A tryptophan, with its broad aromatic ring, sits on a helix of the chromosome partitioning protein ParB from Machinavirus. Around it lie charged and polar side chains and a leucine on a nearby strand, and together they form the site for an 82-residue minibinder.

Target sequence: MGTYREGPESTVTHRSHDYSVDALLDIAERHSLVQIPVSRIEWILNETTLDDERVKNADTDYPIIVLHEGSLYIVLDGAHRLAKAVAEGRDTIAAKILVPANLPKPVR

Starting binder sequence: QSKADVTVYELSKNFLLVVATKDGKTKERVLKFKSEKERTSAMNAIALLYLKKGNKVEAKDPYGKEYEISPDSSYKVPDDLI

The predicted pose of the binder on its target:
């Protein structure tokens, strides 16, 4: 059983378009690592279905992906890592910040 | 006297984002509440406060849904909001 071949492709929906998380990660590799205040993005957790085991096992050393769109900071990837950071009482989390021009072609 | 453009975003059931742009400068603040009722009360109170000061104000969610601003609110807006 090959992990790359058997795993479902992860996607995230933004403004009625679906984006490949793998494509977002590829684009984000070229972006600088920054620390973003948890208070600025915590709200997304109310909009995300979270799995307790995934939160427990999340590795916050891997930066989350955040879209800066107008005045909004929207988490595109890493909601479980953010949930863990919130549970730990952290003030900041490591992130890669994209703008709309950075988004890849949507898969849908 | 210069006026601000103010947007109050309903981010989720217990969060707001207040954005004020005046003279080309933007100030932004996320607010967290204990309940959806308190969040809604705060959204109306903040919007009304800025409207009474003569500012252009809108209330909406992150996706463009606009809300009417209710005149009835008991929330006490902090002096240092923005």
């Amino acid at each position: 059983m090959g992990t790359y071949r058997e795993g479902p492709e992860s996607t995230v929906t933004h403004r009625s378009h679906d984006y490949s998380v793998d494509a977002l990660l590829d684009i984000a590799e070229r972006h600088s690592l920054v620390q973003i205040p948890v208070s600025r993005i915590e709200w997304i957790l109310n909009e995300t279905t979270l799995d307790d085991e995934r939160v427990k096992n999340a590795d916050t050393d891997y930066p989350i992906i955040v879209l800066h769109e107008g005045s909004l900071y929207i988490v595109l990837d890493g909601a479980h890592r953010l949930a863990k950071a919130v549970a730990e009482g952290r003030d900041t989390i490591a992130a890669k910040i994209l703008v709309p021009a950075n988004l890849p072609k949507p898969v849908r | 006297q210069s006026k601000a453009d103010v947007t109050v975003y309903e981010l989720s059931k217990n969060f707001l984002l207040v954005v004020a742009t005046k003279d080309g400068k933007t100030k932004e603040r996320v607010l967290k509440f204990k309940s959806e009722k308190e969040r809604t009360s705060a959204m109306n109170a903040i919007a009304l406060l800025y409207l009474k000061k003569g500012n252009k104000v809108e209330a909406k969610d992150p996706y463009g849904k606009e809300y009417e601003i209710s005149p009835d609110s008991s929330y006490k807006v902090p002096d240092d909001l923005i």

Every structure and outcome here is a computer's prediction of the interface, and none comes from an experiment.

The binder meets the site mainly with three strands. Its L11 and F15 lie against that tryptophan, target W43, while its S12 and N14 hydrogen-bond to target N46. Binder E28 and K32 form salt bridges with target R40 and E42, respectively, and binder Y9, L17, V19 and P62 cover target S71 and L72. Each mutant is built on the best design so far, the incumbent, and compared with it.

Would K22→R strengthen how the binder grips the target?

Result: No, predicted binding stays roughly where it was. Position 22, on the binder's second strand, makes no lasting contact with the target as lysine or arginine. The swap keeps the positive charge and is not carried forward.

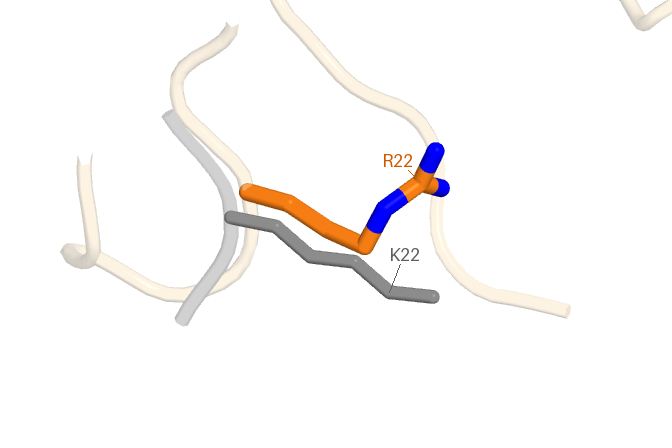
The K22→R swap, with the old side chain gray and the new one orange; target residues, blue in these close-ups, are too distant to appear. Only one of the repeated predictions is pictured each time, with dashes for its possible hydrogen bonds; the text follows the consensus of the predictions, so the two can differ.

Can the L11→V + N14→D + F15→R mutant out-bind the incumbent?

Result: No, it is predicted to fall far short, and no reliable bound structure emerges. Binder L11 and F15 had covered target W43, and binder N14 had hydrogen-bonded to target N46. Valine shortens the reach, arginine replaces an aromatic ring with a charge, and aspartate cannot donate a side-chain hydrogen bond. Any of these could be responsible.

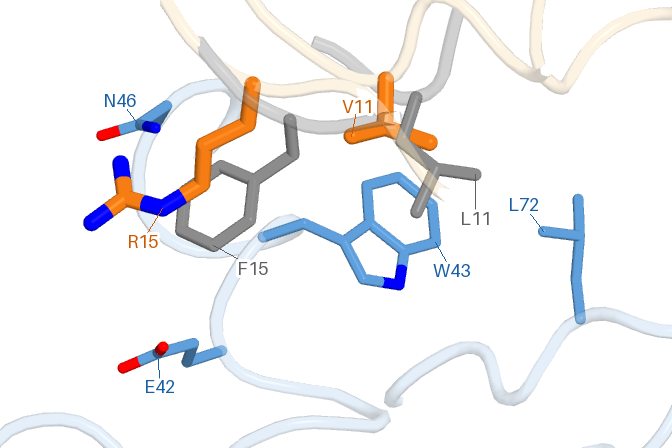
F15→R and L11→V beside target E42, W43, N46 and L72.

What verdict would you give Y9→I + S12→Q + V30→H for binding the target?

Result: Very unfavourable; predicted binding drops steeply, leaving the binder's placement uncertain. Its Y9 had rested on target L72, S12 had bonded to target N46, and V30 had lain against target R40. Glutamine may be too long for serine's place, but with a lost aromatic ring and a new histidine in the same mutant, the blame cannot be assigned.

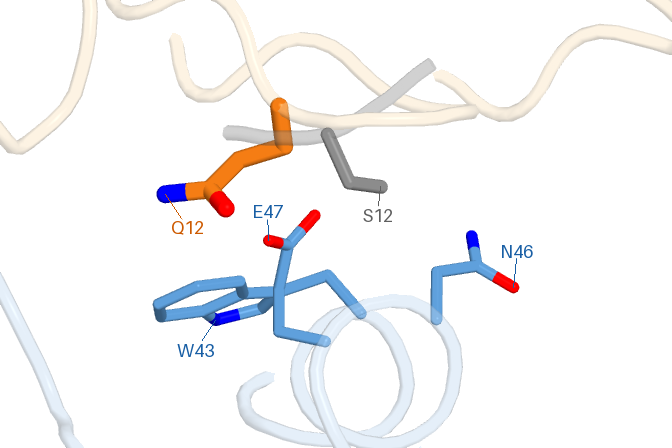
S12→Q near target W43, N46 and E47, with the mutant laid onto the incumbent's pose.

How would binding to the target shift if the binder took on L17→W?

Result: It would likely weaken sharply, and the prediction settles on no dependable complex. Binder L17, on the second strand, sits against target S71. Tryptophan is far larger and more rigid than leucine, so the probable explanation is that this spot has no room for it.

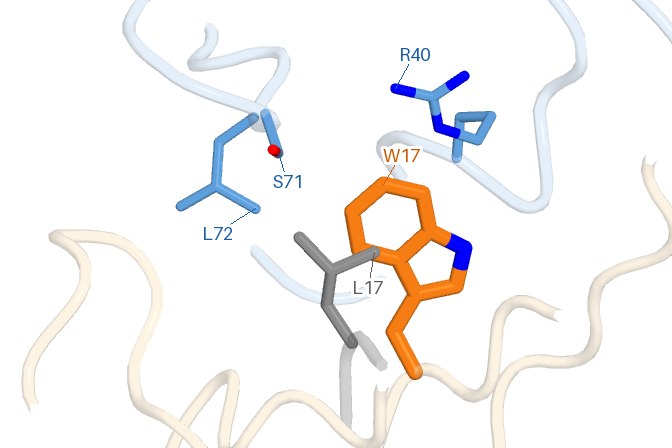
L17→W with target R40, S71 and L72.

Is binding lost with E28→N?

Result: Yes, computed binding declines heavily, and the binder cannot be placed with confidence. E28, on its third strand, had both paired with the charge of target R40 and hydrogen-bonded to target S71. Asparagine is neutral and shorter, so it cannot form the salt bridge and may not reach the serine. This lone swap suggests that the glutamate is an anchor.

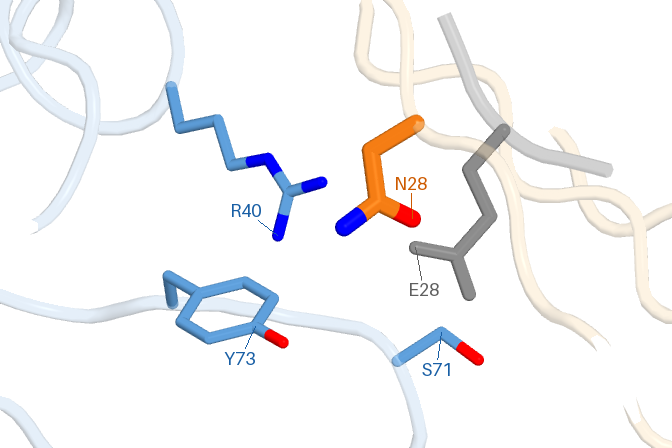
E28→N with target R40, S71 and Y73.

Would L11→M + F15→L + P62→V tighten the binder's hold?

Result: No, the predicted grip weakens. Binder M11 keeps target W43 and also reaches L72, but binder L15 touches only target E42, leaving the tryptophan. In the binder's loop, V62 lies on target W43 and L72 but lacks the backbone hydrogen bond that P62 made to target R15.

Elsewhere, binder L17 gains contact with target R40, and binder Y63 with target E47. However, the hydrogen bonds from binder S12 and N14 to target N46 disappear, as does the one from binder E28 to target S71. The added packing apparently does not repay these losses.

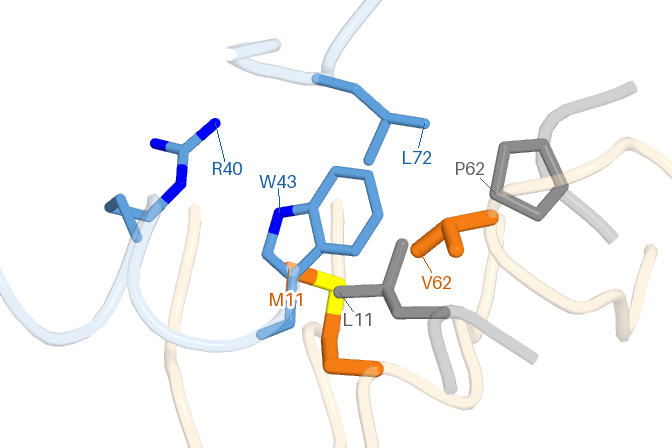
P62→V and L11→M with target R40, W43 and L72.

Can S12→N + E28→R + Y63→K bind better than the incumbent?

Result: No, it is predicted to do much worse, with no trustworthy docking. Binder S12 had bonded to target N46, while binder Y63 only grazed target R15. Arginine at binder position 28 puts a positive charge where glutamate had paired with target R40. Repulsion is plausible, and the asparagine mutant already argues for needing glutamate here, though the other swaps may contribute.

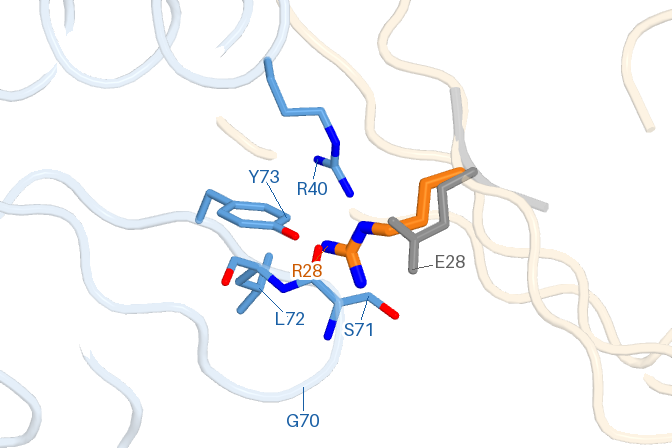
E28→R near target R40, S71 and L72, with the mutant laid onto the incumbent's pose.

What is your verdict on K32→D?

Result: Strongly unfavourable; modelled binding plunges and no convincing complex forms. K32, on the binder's third strand, had made a salt bridge with target E42. Aspartate replaces that long, positive partner with a short, negative one, probably turning attraction into repulsion. The starting design remains the incumbent.

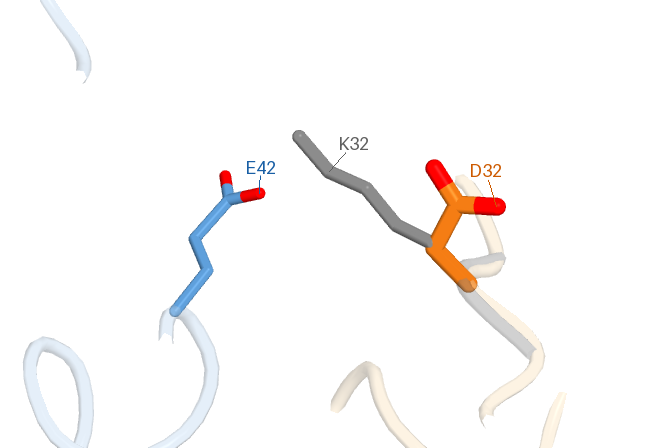
K32→D near target E42, with the mutant laid onto the incumbent's pose.

How would binding shift if the binder took on V30→P?

Result: It would probably strengthen, and this mutant becomes the incumbent. Proline lies against target R40 just as valine did, while binder P62 loses touch with target L72, so the contacts do not explain the gain. Proline often disrupts strands, but here its ring may hold the third strand in a shape that suits the target.

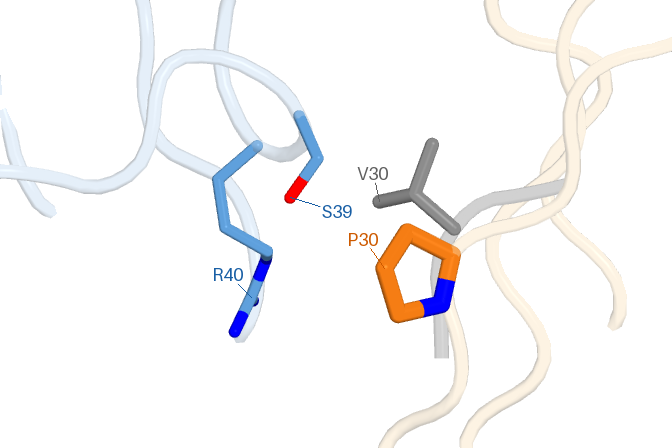
V30→P beside target S39 and R40.

Is binding lost with T40→I?

Result: No, it is predicted to be preserved. Position 40 is on the binder's first helix, where neither the polar threonine nor the greasy isoleucine steadily touches the target. Binder P62 regains target L72 without an evident benefit, and the incumbent stays.

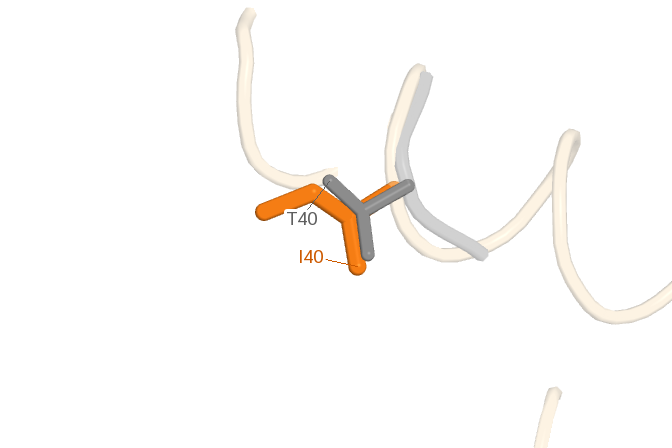
T40→I, with no target residue near enough to draw.

Would L49→E strengthen the binder's grip?

Result: Yes, it strengthens predicted binding, and the swap joins V30→P in the incumbent. Position 49, also on the binder's first helix, has no persistent target contact before or after. The difference appears at binder S12, which now packs against target W43 and hydrogen-bonds to its backbone. Trading a hydrophobic side chain for a charged one may subtly change how the binder sits, but any such effect is indirect.

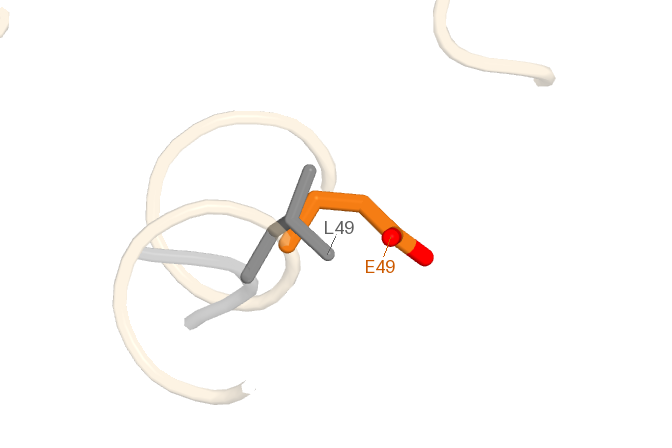
L49→E, with no target residue in range.

Can the S74→T mutant out-bind the incumbent?

Result: No, the prediction is a tie. Threonine keeps serine's hydroxyl and adds a methyl group, in a binder loop position where neither holds on to the target. The swap is left behind.

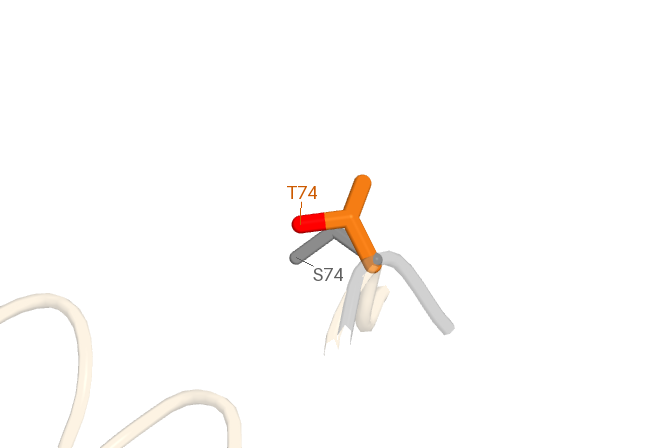
S74→T, with no target residue close enough to show.

What verdict would you give E10→K + K13→Y + T40→I?

Result: Favourable; predicted binding goes up, and all three swaps enter the incumbent. Binder positions 10 and 40 stay out of steady contact, while the loop residue Y13 rests on target N46, as K13 did. Binder S12 gives up its recent contacts with target W43, and binder E28 no longer packs against target R40, though their salt bridge survives.

A flat ring may cover the asparagine better than a flexible lysine, or the charge reversal at binder position 10 may help. T40→I was neutral alone on an earlier incumbent, which points toward the other two swaps without separating them.

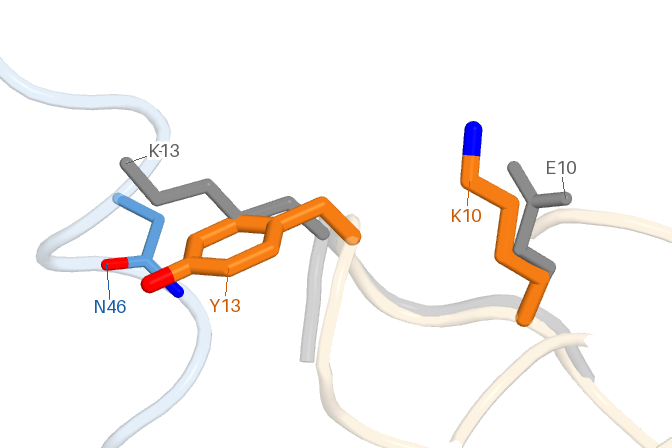
K13→Y and E10→K, shown with target N46.

How would binding shift with L11→V + F15→I + P62→G?

Result: It would likely weaken drastically, with no reliable placement of the binder. In the incumbent, L11, F15 and P62 all touch target W43, and P62 also meets target L72 and R15. Each replacement is smaller, and glycine loosens the loop as well. Together they probably strip the tryptophan of its cover, although no single swap is shown to be the cause.

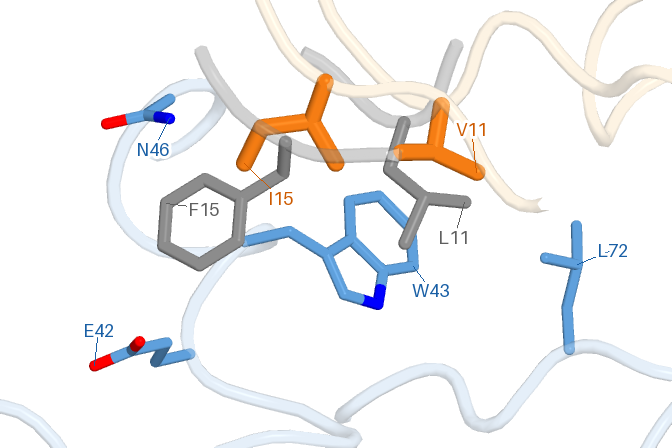
F15→I and L11→V with target E42, W43, N46 and L72.

Is binding lost with V19→Y?

Result: Yes, predicted binding declines severely. Tyrosine, on the binder's second strand, still touches target S71 as valine did. But binder L17 and E28 both lose contact with that serine, including the glutamate's hydrogen bond. The large ring seems to push its neighbours off the target, echoing the trouble with tryptophan at binder position 17.

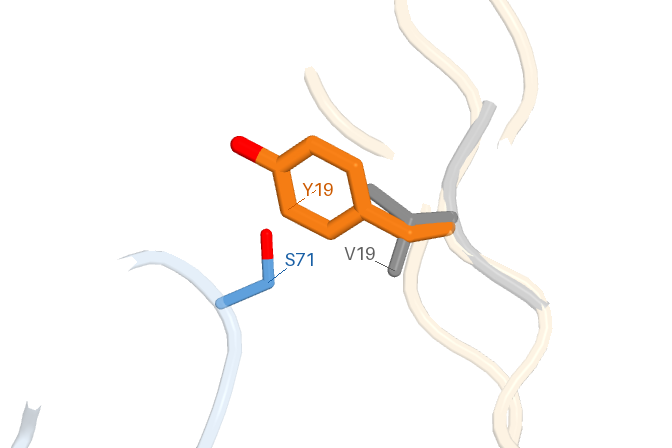
V19→Y beside target S71.

Would P62→M improve the binder's hold on the target?

Result: No, computed binding stays about level, and proline is retained. Methionine keeps the backbone hydrogen bond to target R15 and the packing on W43, while exchanging target L72 for I74. One hydrophobic contact seems to stand in for another, so this loop position does not strictly require proline.

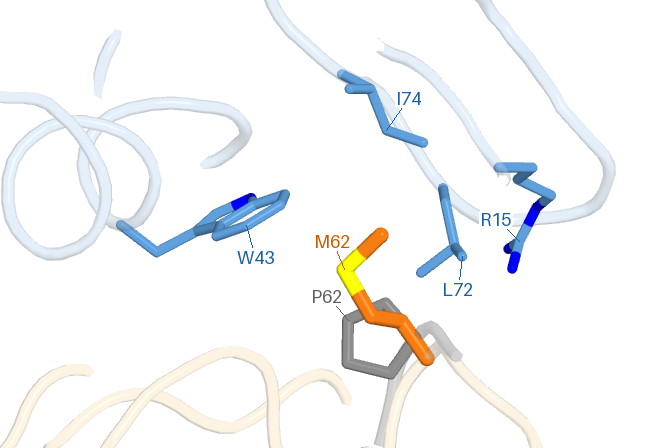
P62→M with target R15, W43, L72 and I74.

The best design overall carries E10→K + K13→Y + V30→P + T40→I + L49→E. It is predicted to bind far better than the starting binder, with a confidently modelled interface.

Final binder sequence: QSKADVTVYKLSYNFLLVVATKDGKTKERPLKFKSEKERISAMNAIALEYLKKGNKVEAKDPYGKEYEISPDSSYKVPDDLI

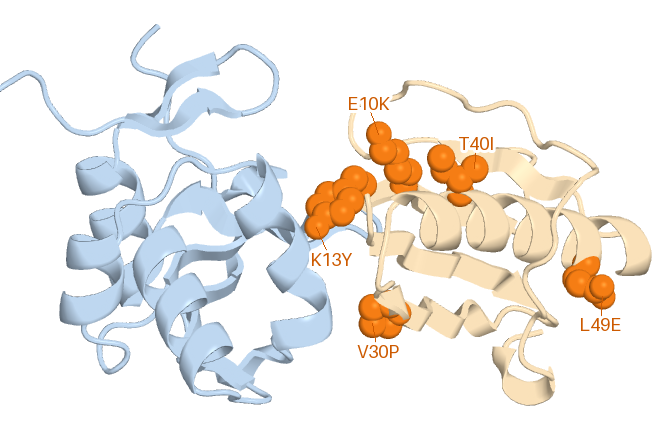
The whole final complex, with the target pale blue, the binder pale orange and the side chains that differ from the start as orange spheres.

So what does this target want? The predictions favor complementary charges on the binder's third strand: glutamate at 28 for target R40 and S71, and lysine at 32 for target E42. Between them, they prefer proline to valine at 30, which in the final design touches target S39 and R40. Around target S71, they favor modest hydrophobic side chains, binder L17 and V19.

Target W43 and L72 appear best served by the nonpolar cover of binder Y9, L11, F15 and P62, with methionine acceptable at 62 and the backbone bond to target R15 intact. Target N46 is met by the small polar S12 and N14 of the binder, with Y13 alongside. Apart from position 62, the evidence for these two groups comes only from combined swaps. Positions outside the interface can matter too, as glutamate at binder position 49 shows.

The predictions argue against removing the charge at binder position 28, reversing it at 32, placing bulky aromatics at 17 or 19, or shrinking several of the side chains around the target's tryptophan at once.